# Side-chain substitutions in a minibinder against Immunity protein 7

A strand tyrosine, surrounded by loops rich in acidic residues, marked the chosen site on bacterial Immunity protein 7. All structures and binding changes described here were computed predictions, not laboratory measurements.

Target sequence: MKHSWRITKYWQRTPEGYLGSPTEEWTDFSDVGKRVSIEDYLVVEDAYLDAIRRFCIGIGVESLRIQSLERRDSRGYHEGQSLDLYGIERVVRDVLRNVIWCKLVSDSAEVHFGYDYYMYVVSSVDAEAALAEADPLLNIEPFLSPYLPEMDE

Starting binder, 92 residues: NRGLREIANRLKKKLEEIFGGGDNAPPPDDPDFSPEKRKSFEEQLELLDELIEAYENTKDPRLRKKLRGKILRFARKIYDKLPALKKKKYNQ

Predicted complex (target, then binder):
């Protein structure tokens, strides 16, 4: 796949070379109710879900499959499960909330998750126009996902 | 590579924030924040750095793929084991 983007809520580059400051005050769902209010968290979560929705619709992705599923607790998800757009949003929310971790994959698009609200979208076709309409809270940049095999630098 | 090193650097910073001194210092008797736990995480991050260095020095495609997968899984395991940050205001 030829196109890859990194999606974060961070706008400043730290001396160590990653995006994080000054928004690093809260960086995990366990911070909700402690370092961030549920209301402020939900604004950011909705922006991430909106970005995924715009990505999928904009490039014509109708389904993705769960790959490399971890933390298969009480949610009933399973490896290889095919998800429509509604299911994709539910899984993305559960990943952002630390309920599970997985990749979402197809032959034409993938969604990958780092920790600390780093998310990556990968596609065969250019999604720049769709991603350009995402919530301006999000910093979206071309960036090779570290979760792609054989995609060094 | 940049992505793997970015992952390691962010994780190291998160460890420093969780176990850092000053206003973020954890309660002295909390077992999740013991000096032994901090040392254990620091040793895991050193191993992660060693794996990334090995990956960068390896030309064999099969070994590179294996190391990349190991690095990503190990980084996620470290992240999953980190204790939650305490609130900064009032003793909560």
């Amino acid at each position: 796949m030829k196109h890859s983007w990194r999606i974060t809520k961070y706008w400043q580059r730290t001396p160590e070379g990653y995006l994080g400051s000054p928004t690093e005050e809260w960086t995990d769902f366990s911070d909700v109710g402690k370092r961030v209010s549920i209301e402020d968290y939900l604004v950011v979560e909705d922006a991430y879900l909106d970005a995924i929705r715009r990505f999928c619709i904009g490039i014509g992705v109708e389904s993705l499959r769960i790959q490399s599923l971890e933390r298969r607790d009480s949610r009933g998800y399973h490896e290889g499960q095919s998800l429509d757009l509604y299911g994709i949003e539910r899984v993305v929310r559960d990943v952002l909330r630390n309920v599970i971790w997985c990749k979402l994959v197809s032959d034409s698009a993938e969604v990958h998750f780092g920790y600390d609200y780093y998310m990556y979208v990968v596609s065969s076709v250019d999604a720049e126009a769709a991603l350009a309409e995402a919530d301006p809270l999000l910093n979206i940049e071309p960036f090779l996902s570290p979760y792609l095999p054989e995609m060094d630098e | 590579n940049r992505g793997l090193r970015e992952i390691a650097n962010r994780l190291k910073k998160k460890l420093e924030e969780i176990f850092g001194g000053g206003d973020n210092a954890p309660p002295p008797d909390d077992p999740d924040f013991s000096p032994e736990k901090r040392k254990s995480f620091e040793e895991q991050l050193e191993l992660l750095d060693e794996l990334i260095e090995a990956y960068e020095n390896t030309k064999d495609p099969r070994l590179r793929k294996k190391l990349r997968g190991k690095i990503l899984r190990f980084a996620r395991k470290i992240y999953d084991k980190l204790p939650a940050l305490k609130k900064k205001k009032y003793n909560q």

That tyrosine, the target's Tyr115, met the binder's first helix through Ile7, Arg10 and Leu11, and its third helix through Tyr79. Each round applied substitutions to the incumbent, the best design so far.

(1) Arginine 76 to glutamate altered a third-helix residue that lay against the target's Trp101 and formed a salt bridge with its Glu70. Predicted binding decreased, and the incumbent stayed. The variant could not be placed reliably, though repulsion from Glu70 was a plausible cause.

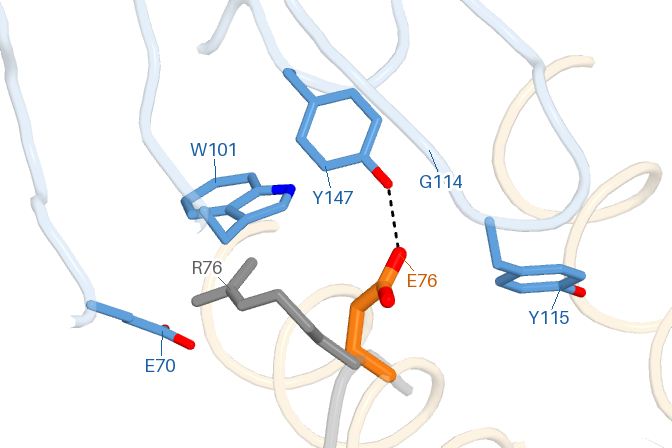
Arginine 76 to glutamate, with the old side chain gray, the new one orange, and target residues including Glu70 and Trp101 blue. Throughout, dashed lines are the polar contacts of just the one model drawn; the text counts only contacts that most of the models share.

(2) Tyrosine 55 to serine removed a second-helix ring that grazed the target's Asp152. The prediction was essentially unchanged binding, so the incumbent stood. Serine made no lasting target contact, but there had apparently been little to lose.

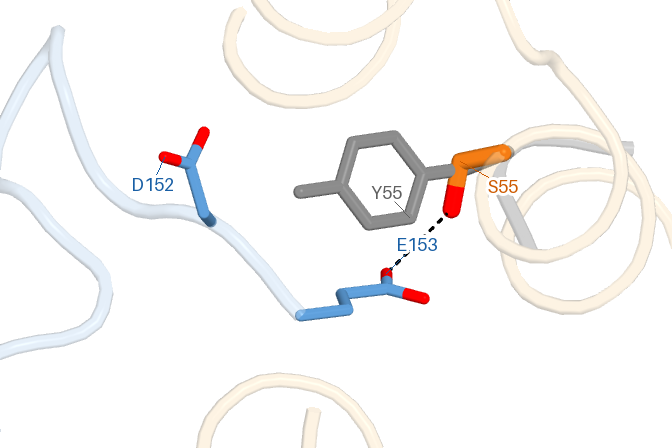
Tyrosine 55 to serine, with target Asp152 and Glu153.

(3) Lysine 87 to arginine changed a third-helix residue that brushed the target's Lys34. Here modelled binding held steady, and lysine was retained. The pose shifted and binder Arg64 reached target Glu150, while position 87 remained marginal.

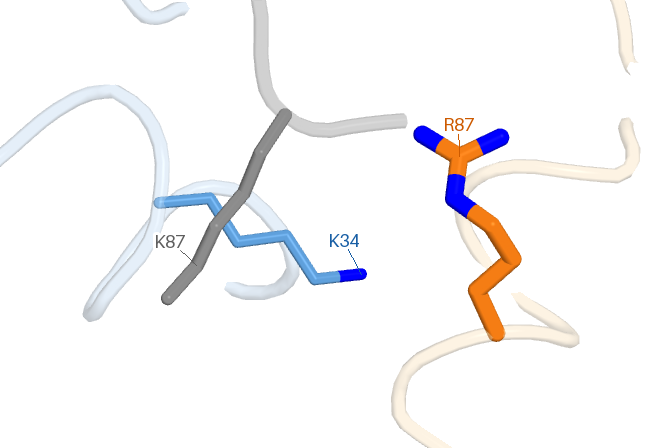
Lysine 87 to arginine near target Lys34, with the old binder laid onto the new pose.

(4) Lysine 13 to arginine came with arginine 68 to glutamine. Lys13 had rested on the target's Tyr18, and Arg68 had hydrogen-bonded to its Pro146 backbone. The predicted interaction was reinforced, and both substitutions were carried forward. Arg13 met target Thr14 and the Ser21 backbone, while Gln68 bonded to the backbone of Pro146, Leu148 and Glu150. An amide both donates and accepts hydrogen bonds, which probably suited this loop, although neither substitution was tested alone.

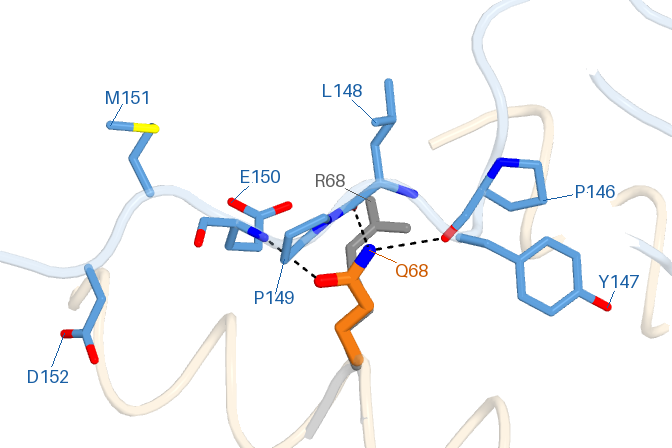
Arginine 68 to glutamine, with target Pro146 through Asp152.

(5) Glutamate 6 to valine was paired with leucine 85 to glycine. Glu6 had formed a salt bridge with target Arg6 amid Tyr18, Tyr118 and Phe143, and Leu85 had touched target Arg35. The prediction placed the pair far below the incumbent, and it was dropped. No dependable pose emerged. The lost charge pair, a helix loosened by glycine, or both could have been responsible.

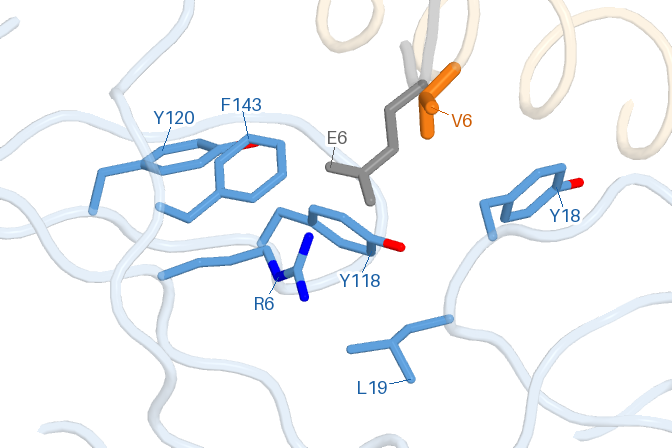
Glutamate 6 to valine, with target Arg6, Tyr18, Tyr118 and Phe143.

(6) Isoleucine 7 to leucine accompanied tyrosine 55 to leucine. Ile7 had contacted the target's Pro146 and Tyr147, and Tyr55 had hydrogen-bonded to its Glu150. In predicted binding the variant looked about equal, and it was not adopted. Leu7 added contact with target Tyr115 while Leu55 lost the hydrogen bond, so the effects may have cancelled.

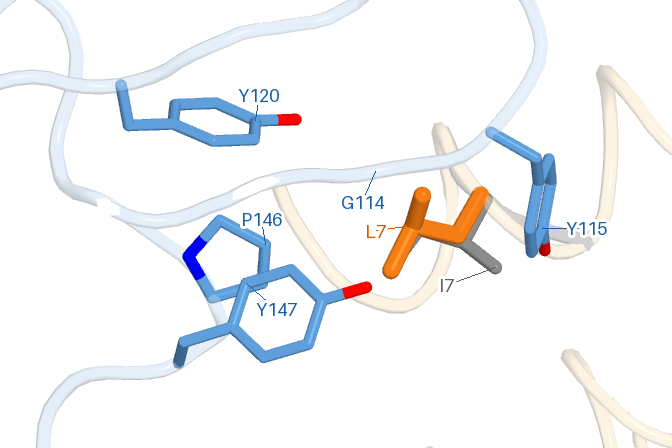
Isoleucine 7 to leucine, with target Tyr115, Pro146 and Tyr147.

(7) Alanine 75 to glutamine lengthened a third-helix residue that scarcely reached target Tyr115. Computed binding increased, making this the incumbent. Gln75 itself remained peripheral, but binder Arg10 gained a hydrogen bond to the target's Gly114 backbone, and binder Tyr79 one to Asp116. The benefit therefore seemed indirect.

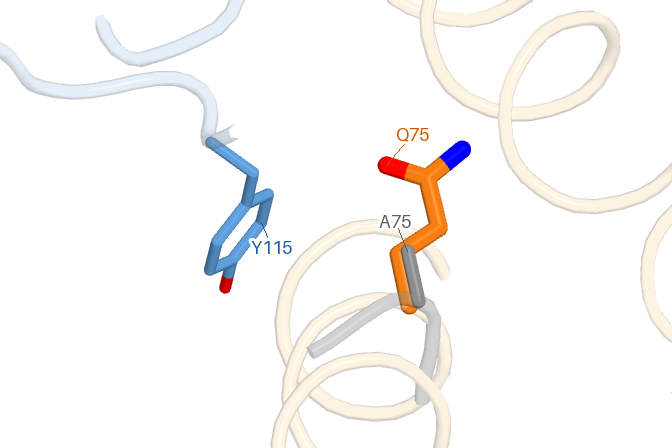
Alanine 75 to glutamine, with target Tyr115.

(8) Isoleucine 7 to glutamate was combined with tyrosine 79 to phenylalanine. Ile7 had lain against the target's Pro146 and Tyr147, and Tyr79 against its Tyr115 and Asp116. No real change in binding was predicted, and neither was kept. Glu7 hydrogen-bonded to Tyr147, perhaps offsetting the bond to Asp116 lost with the tyrosine hydroxyl.

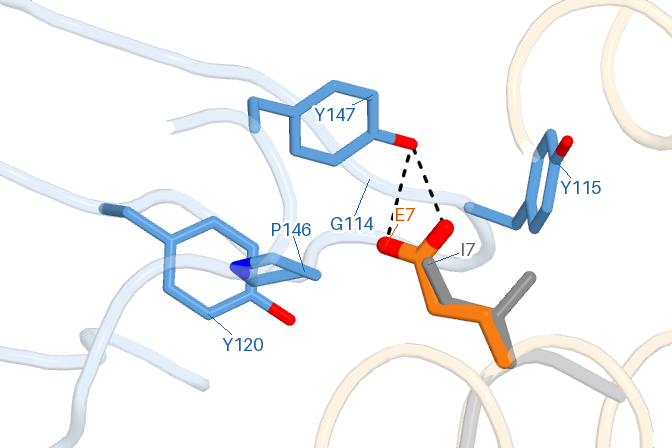
Isoleucine 7 to glutamate, with target Tyr115, Pro146 and Tyr147.

(9) Lysine 14 to arginine came with phenylalanine 41 to isoleucine. Lys14 had bonded to target Thr27, Asp28 and Asp116, whereas Phe41, on the second helix, had no persistent target contact. Here predicted binding fell sharply, and the incumbent remained. Arg14 exchanged the Asp116 salt bridge for one with Asp31, and binder Tyr79 also lost Asp116. Ile41 stayed off the interface but may have disturbed the binder's own packing; the effects could not be separated.

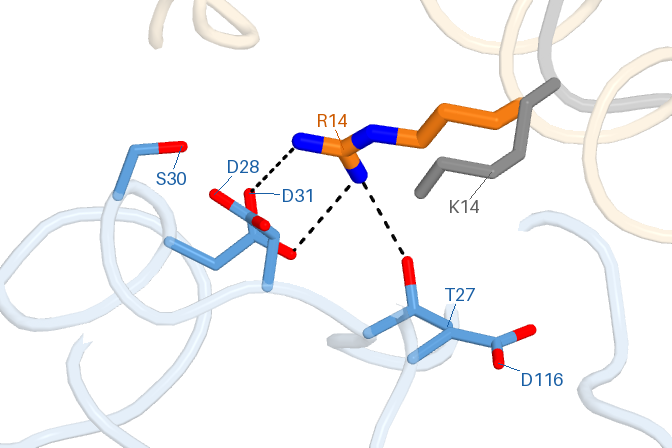
Lysine 14 to arginine, with target Thr27, Asp28, Asp31 and Asp116.

(10) Lysine 14 to arginine recurred, now with proline 83 to glutamine. Lys14 had the same partners, and Pro83 had skimmed target Ser30 and Asn98. The modelled interaction was strengthened, and both entered the incumbent. Arg14 kept Thr27, Asp28 and Asp116, and Gln83 added a hydrogen bond to Asp28. Since arginine was common to both rounds, the contrast with round 9 pointed to the accompanying substitutions.

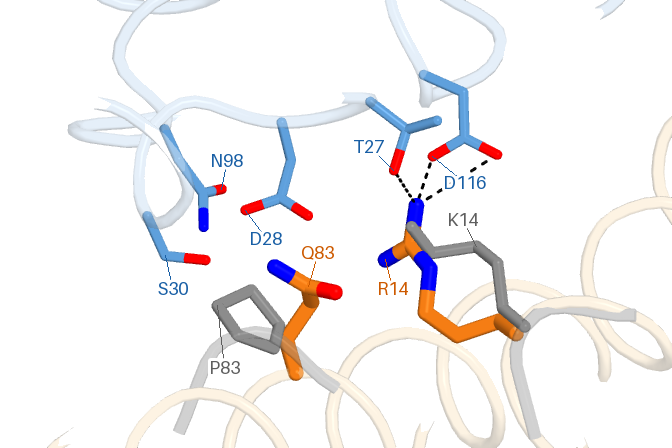
Lysine 14 to arginine and proline 83 to glutamine, with target Thr27, Asp28, Ser30, Asn98 and Asp116.

(11) Arginine 14 to tyrosine replaced the first-helix partner of target Thr27, Asp28 and Asp116. Predicted binding ranked below that of the incumbent, which was retained. Tyr14 only grazed Asp28, and binder Lys86 lost its bridge to that residue. The acidic patch apparently favored a positive charge over a neutral ring.

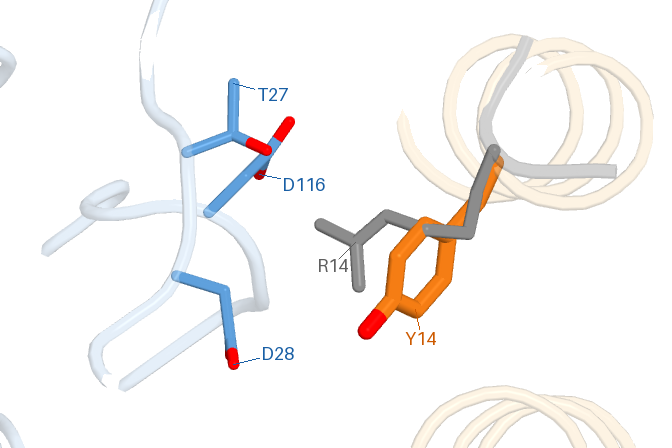
Arginine 14 to tyrosine, with target Thr27, Asp28 and Asp116.

(12) Arginine 76 to phenylalanine was joined by glutamine 83 to lysine. Arg76 had bridged to the target's Glu70 beside Trp101 and Tyr115, and Gln83 had bonded to its Asp28. Computationally this looked like a step backward, and it was discarded. Phe76 preserved the packing without the salt bridge, and Lys83 left Asp28 to sit near the like-charged target Arg71. Either could have contributed.

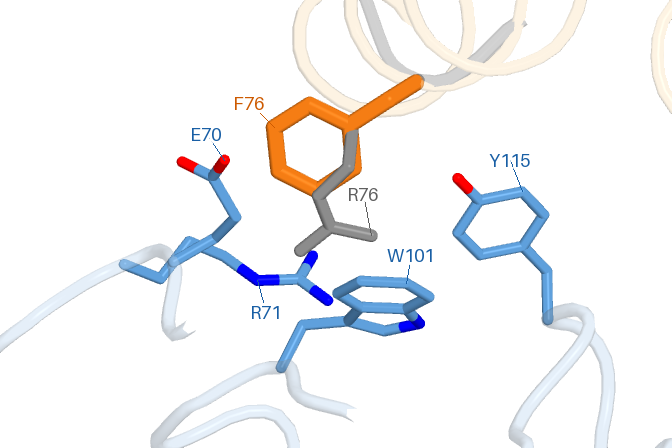
Arginine 76 to phenylalanine, with target Glu70, Arg71, Trp101 and Tyr115.

(13) Arginine 2 to leucine and lysine 65 to arginine altered residues touching target Phe143 and Glu150, respectively. The predicted change in binding was negligible, leaving the incumbent in place. Both contacts survived, and Arg65 added bonds to the Glu150 backbone and to Glu153. A salt bridge at a chain end may have been too mobile to matter.

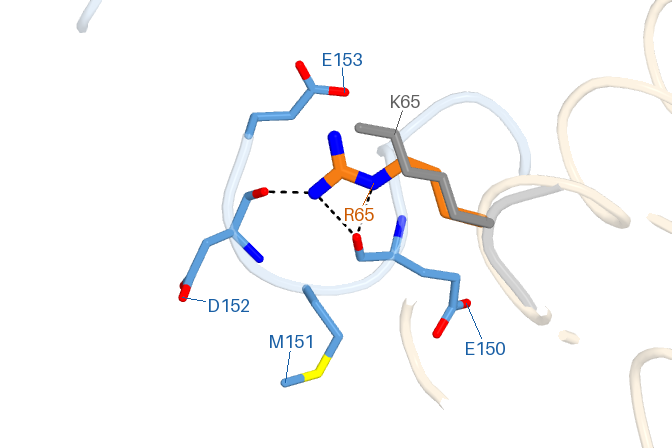
Lysine 65 to arginine, with target Glu150 through Glu153.

(14) Arginine 14 to phenylalanine accompanied tyrosine 90 to phenylalanine. Arg14 had engaged the target's Thr27, Asp28 and Asp116, and Tyr90 had hydrogen-bonded to its Asp31 and Arg35. The result was a predicted weaker binder, which was set aside. Phe14 held no stable contact, and Phe90 merely brushed Arg35. Both sites had lost polar groups, though round 11 suggested that removing Arg14 could have sufficed.

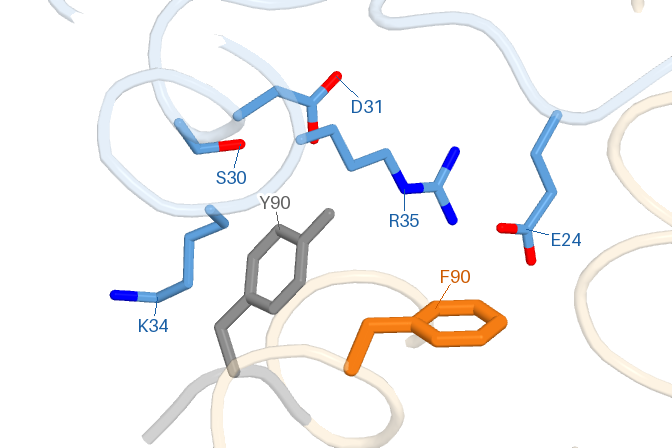
Tyrosine 90 to phenylalanine, with target Ser30, Asp31, Lys34 and Arg35.

(15) Isoleucine 7 to arginine came with arginine 10 to lysine. Ile7 had rested on the target's Tyr115, Pro146 and Tyr147, while Arg10 had bonded to its Asp116 and the backbone of Gly114 and Tyr115. Here computed binding dropped steeply, and both were rejected. Arg7 made several contacts but left Tyr147. Lys10 bridged to target Glu25 and Asp116 but lost the backbone bonds. That loss, or a positive charge among largely nonpolar neighbors at position 7, may have been costly.

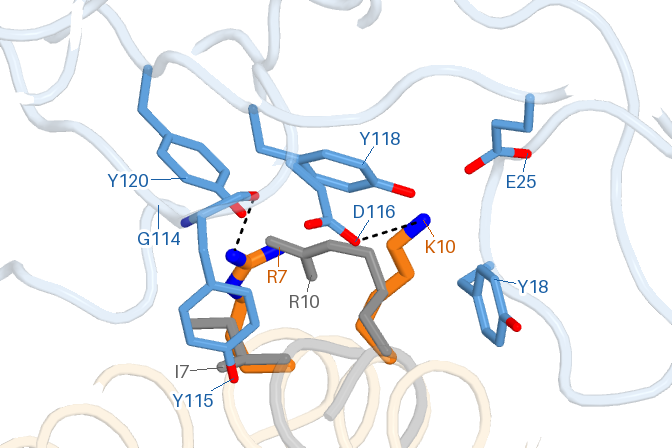
Arginine 10 to lysine and isoleucine 7 to arginine, with target Glu25, Gly114, Tyr115, Asp116 and Tyr118.

(16) Glycine 3 to tyrosine was paired with lysine 65 to arginine. Gly3 had lightly touched the target's Phe143 and Pro146, and Lys65 had lain against its Glu150. The predicted interaction was undermined, and the incumbent stood. Tyr3 settled against both rings and bonded to Glu150, and Arg65 bridged to target Asp152, but binder Leu4, Glu6 and Arg10 lost contacts. Since Arg65 had been tolerated in round 13, crowding by the tyrosine seemed the likelier cause.

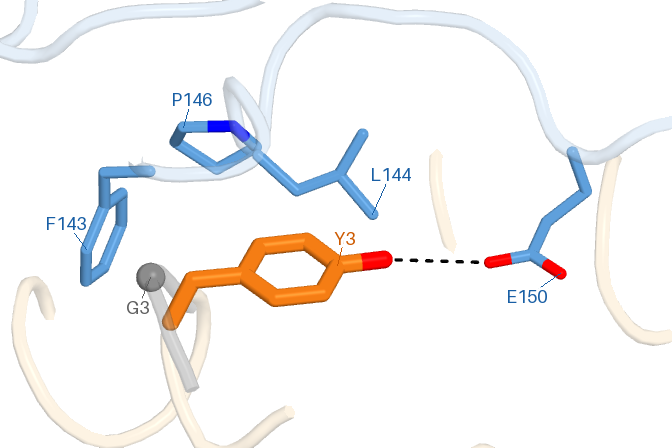
Glycine 3 to tyrosine, with target Phe143, Pro146 and Glu150.

(17) Arginine 76 to leucine changed the residue spanning target Glu70, Trp101 and Tyr115. The prediction put it below the incumbent, so arginine stayed. Leu76 contacted only Tyr115. As in rounds 1 and 12, the result was consistent with a preference for a long, positive side chain opposite Glu70.

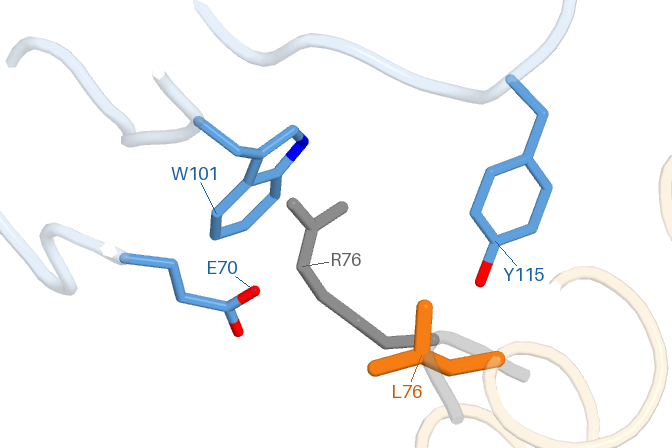
Arginine 76 to leucine, with target Glu70, Trp101 and Tyr115.

(18) Tyrosine 90 to tryptophan enlarged a ring that touched the target's Ser30 and Lys34 and bonded to its Asp31 and Arg35. Modelled binding looked much the same, and tyrosine was kept. Trp90 retained the packing and the Asp31 bond, suggesting that either hydrogen-bonding ring could serve.

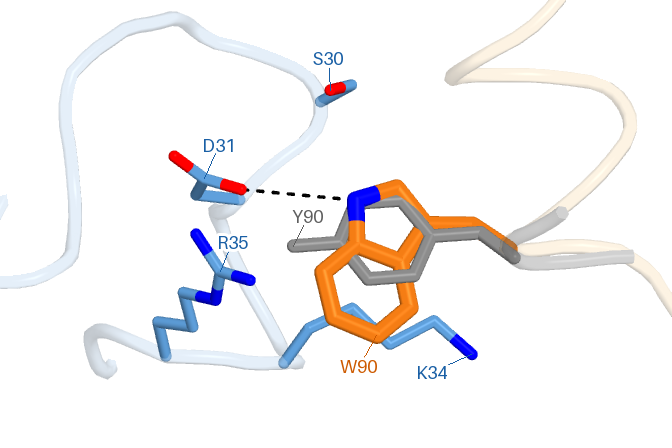
Tyrosine 90 to tryptophan, with target Ser30, Asp31, Lys34 and Arg35.

The best design was that of round 10, carrying Arg13, Arg14, Gln68, Gln75 and Gln83. Its interface was confidently modelled, and its predicted binding far exceeded that of the starting binder.

Final sequence: NRGLREIANRLKRRLEEIFGGGDNAPPPDDPDFSPEKRKSFEEQLELLDELIEAYENTKDPRLRKKLQGKILRFQRKIYDKLQALKKKKYNQ

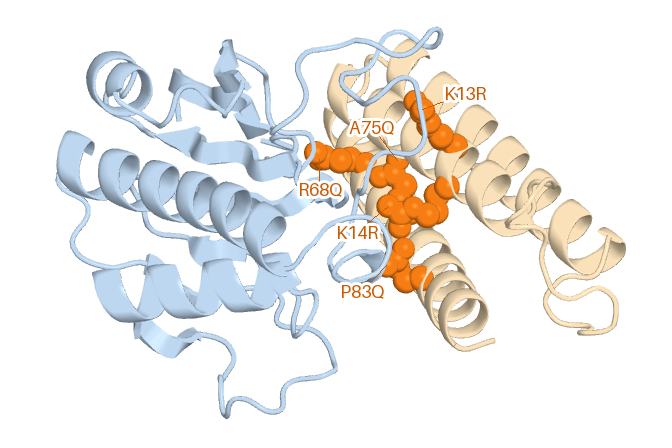
The final complex, with the target pale blue, the binder pale orange, and side chains differing from the start as orange spheres.

Overall, the predictions favored two helices packed around the target's Tyr115 and secured by polar contacts. On the binder's first helix, they favored Glu6 opposite target Arg6, Arg10 on the Gly114 and Tyr115 backbone, and a positive residue at 14 between Asp28 and Asp116. On the third, they favored Gln68 along the backbone from Pro146 to Glu150, Arg76 against Glu70 and Trp101, a ring at 79 on Tyr115, Gln83 at Asp28, and a hydrogen-bonding ring at 90 near Asp31. Single substitutions supported the charges at 14 and 76, whereas the other preferences rested mainly on paired changes and contacts. Binder positions 2, 55, 65 and 87 tolerated the replacements tried, and position 7 accepted leucine or glutamate in combination. The predictions disfavored removing the positive charge at 14 or 76 and, less certainly, bulk at 3, valine at 6, arginine at 7, lysine at 10 or 83, isoleucine at 41 and glycine at 85.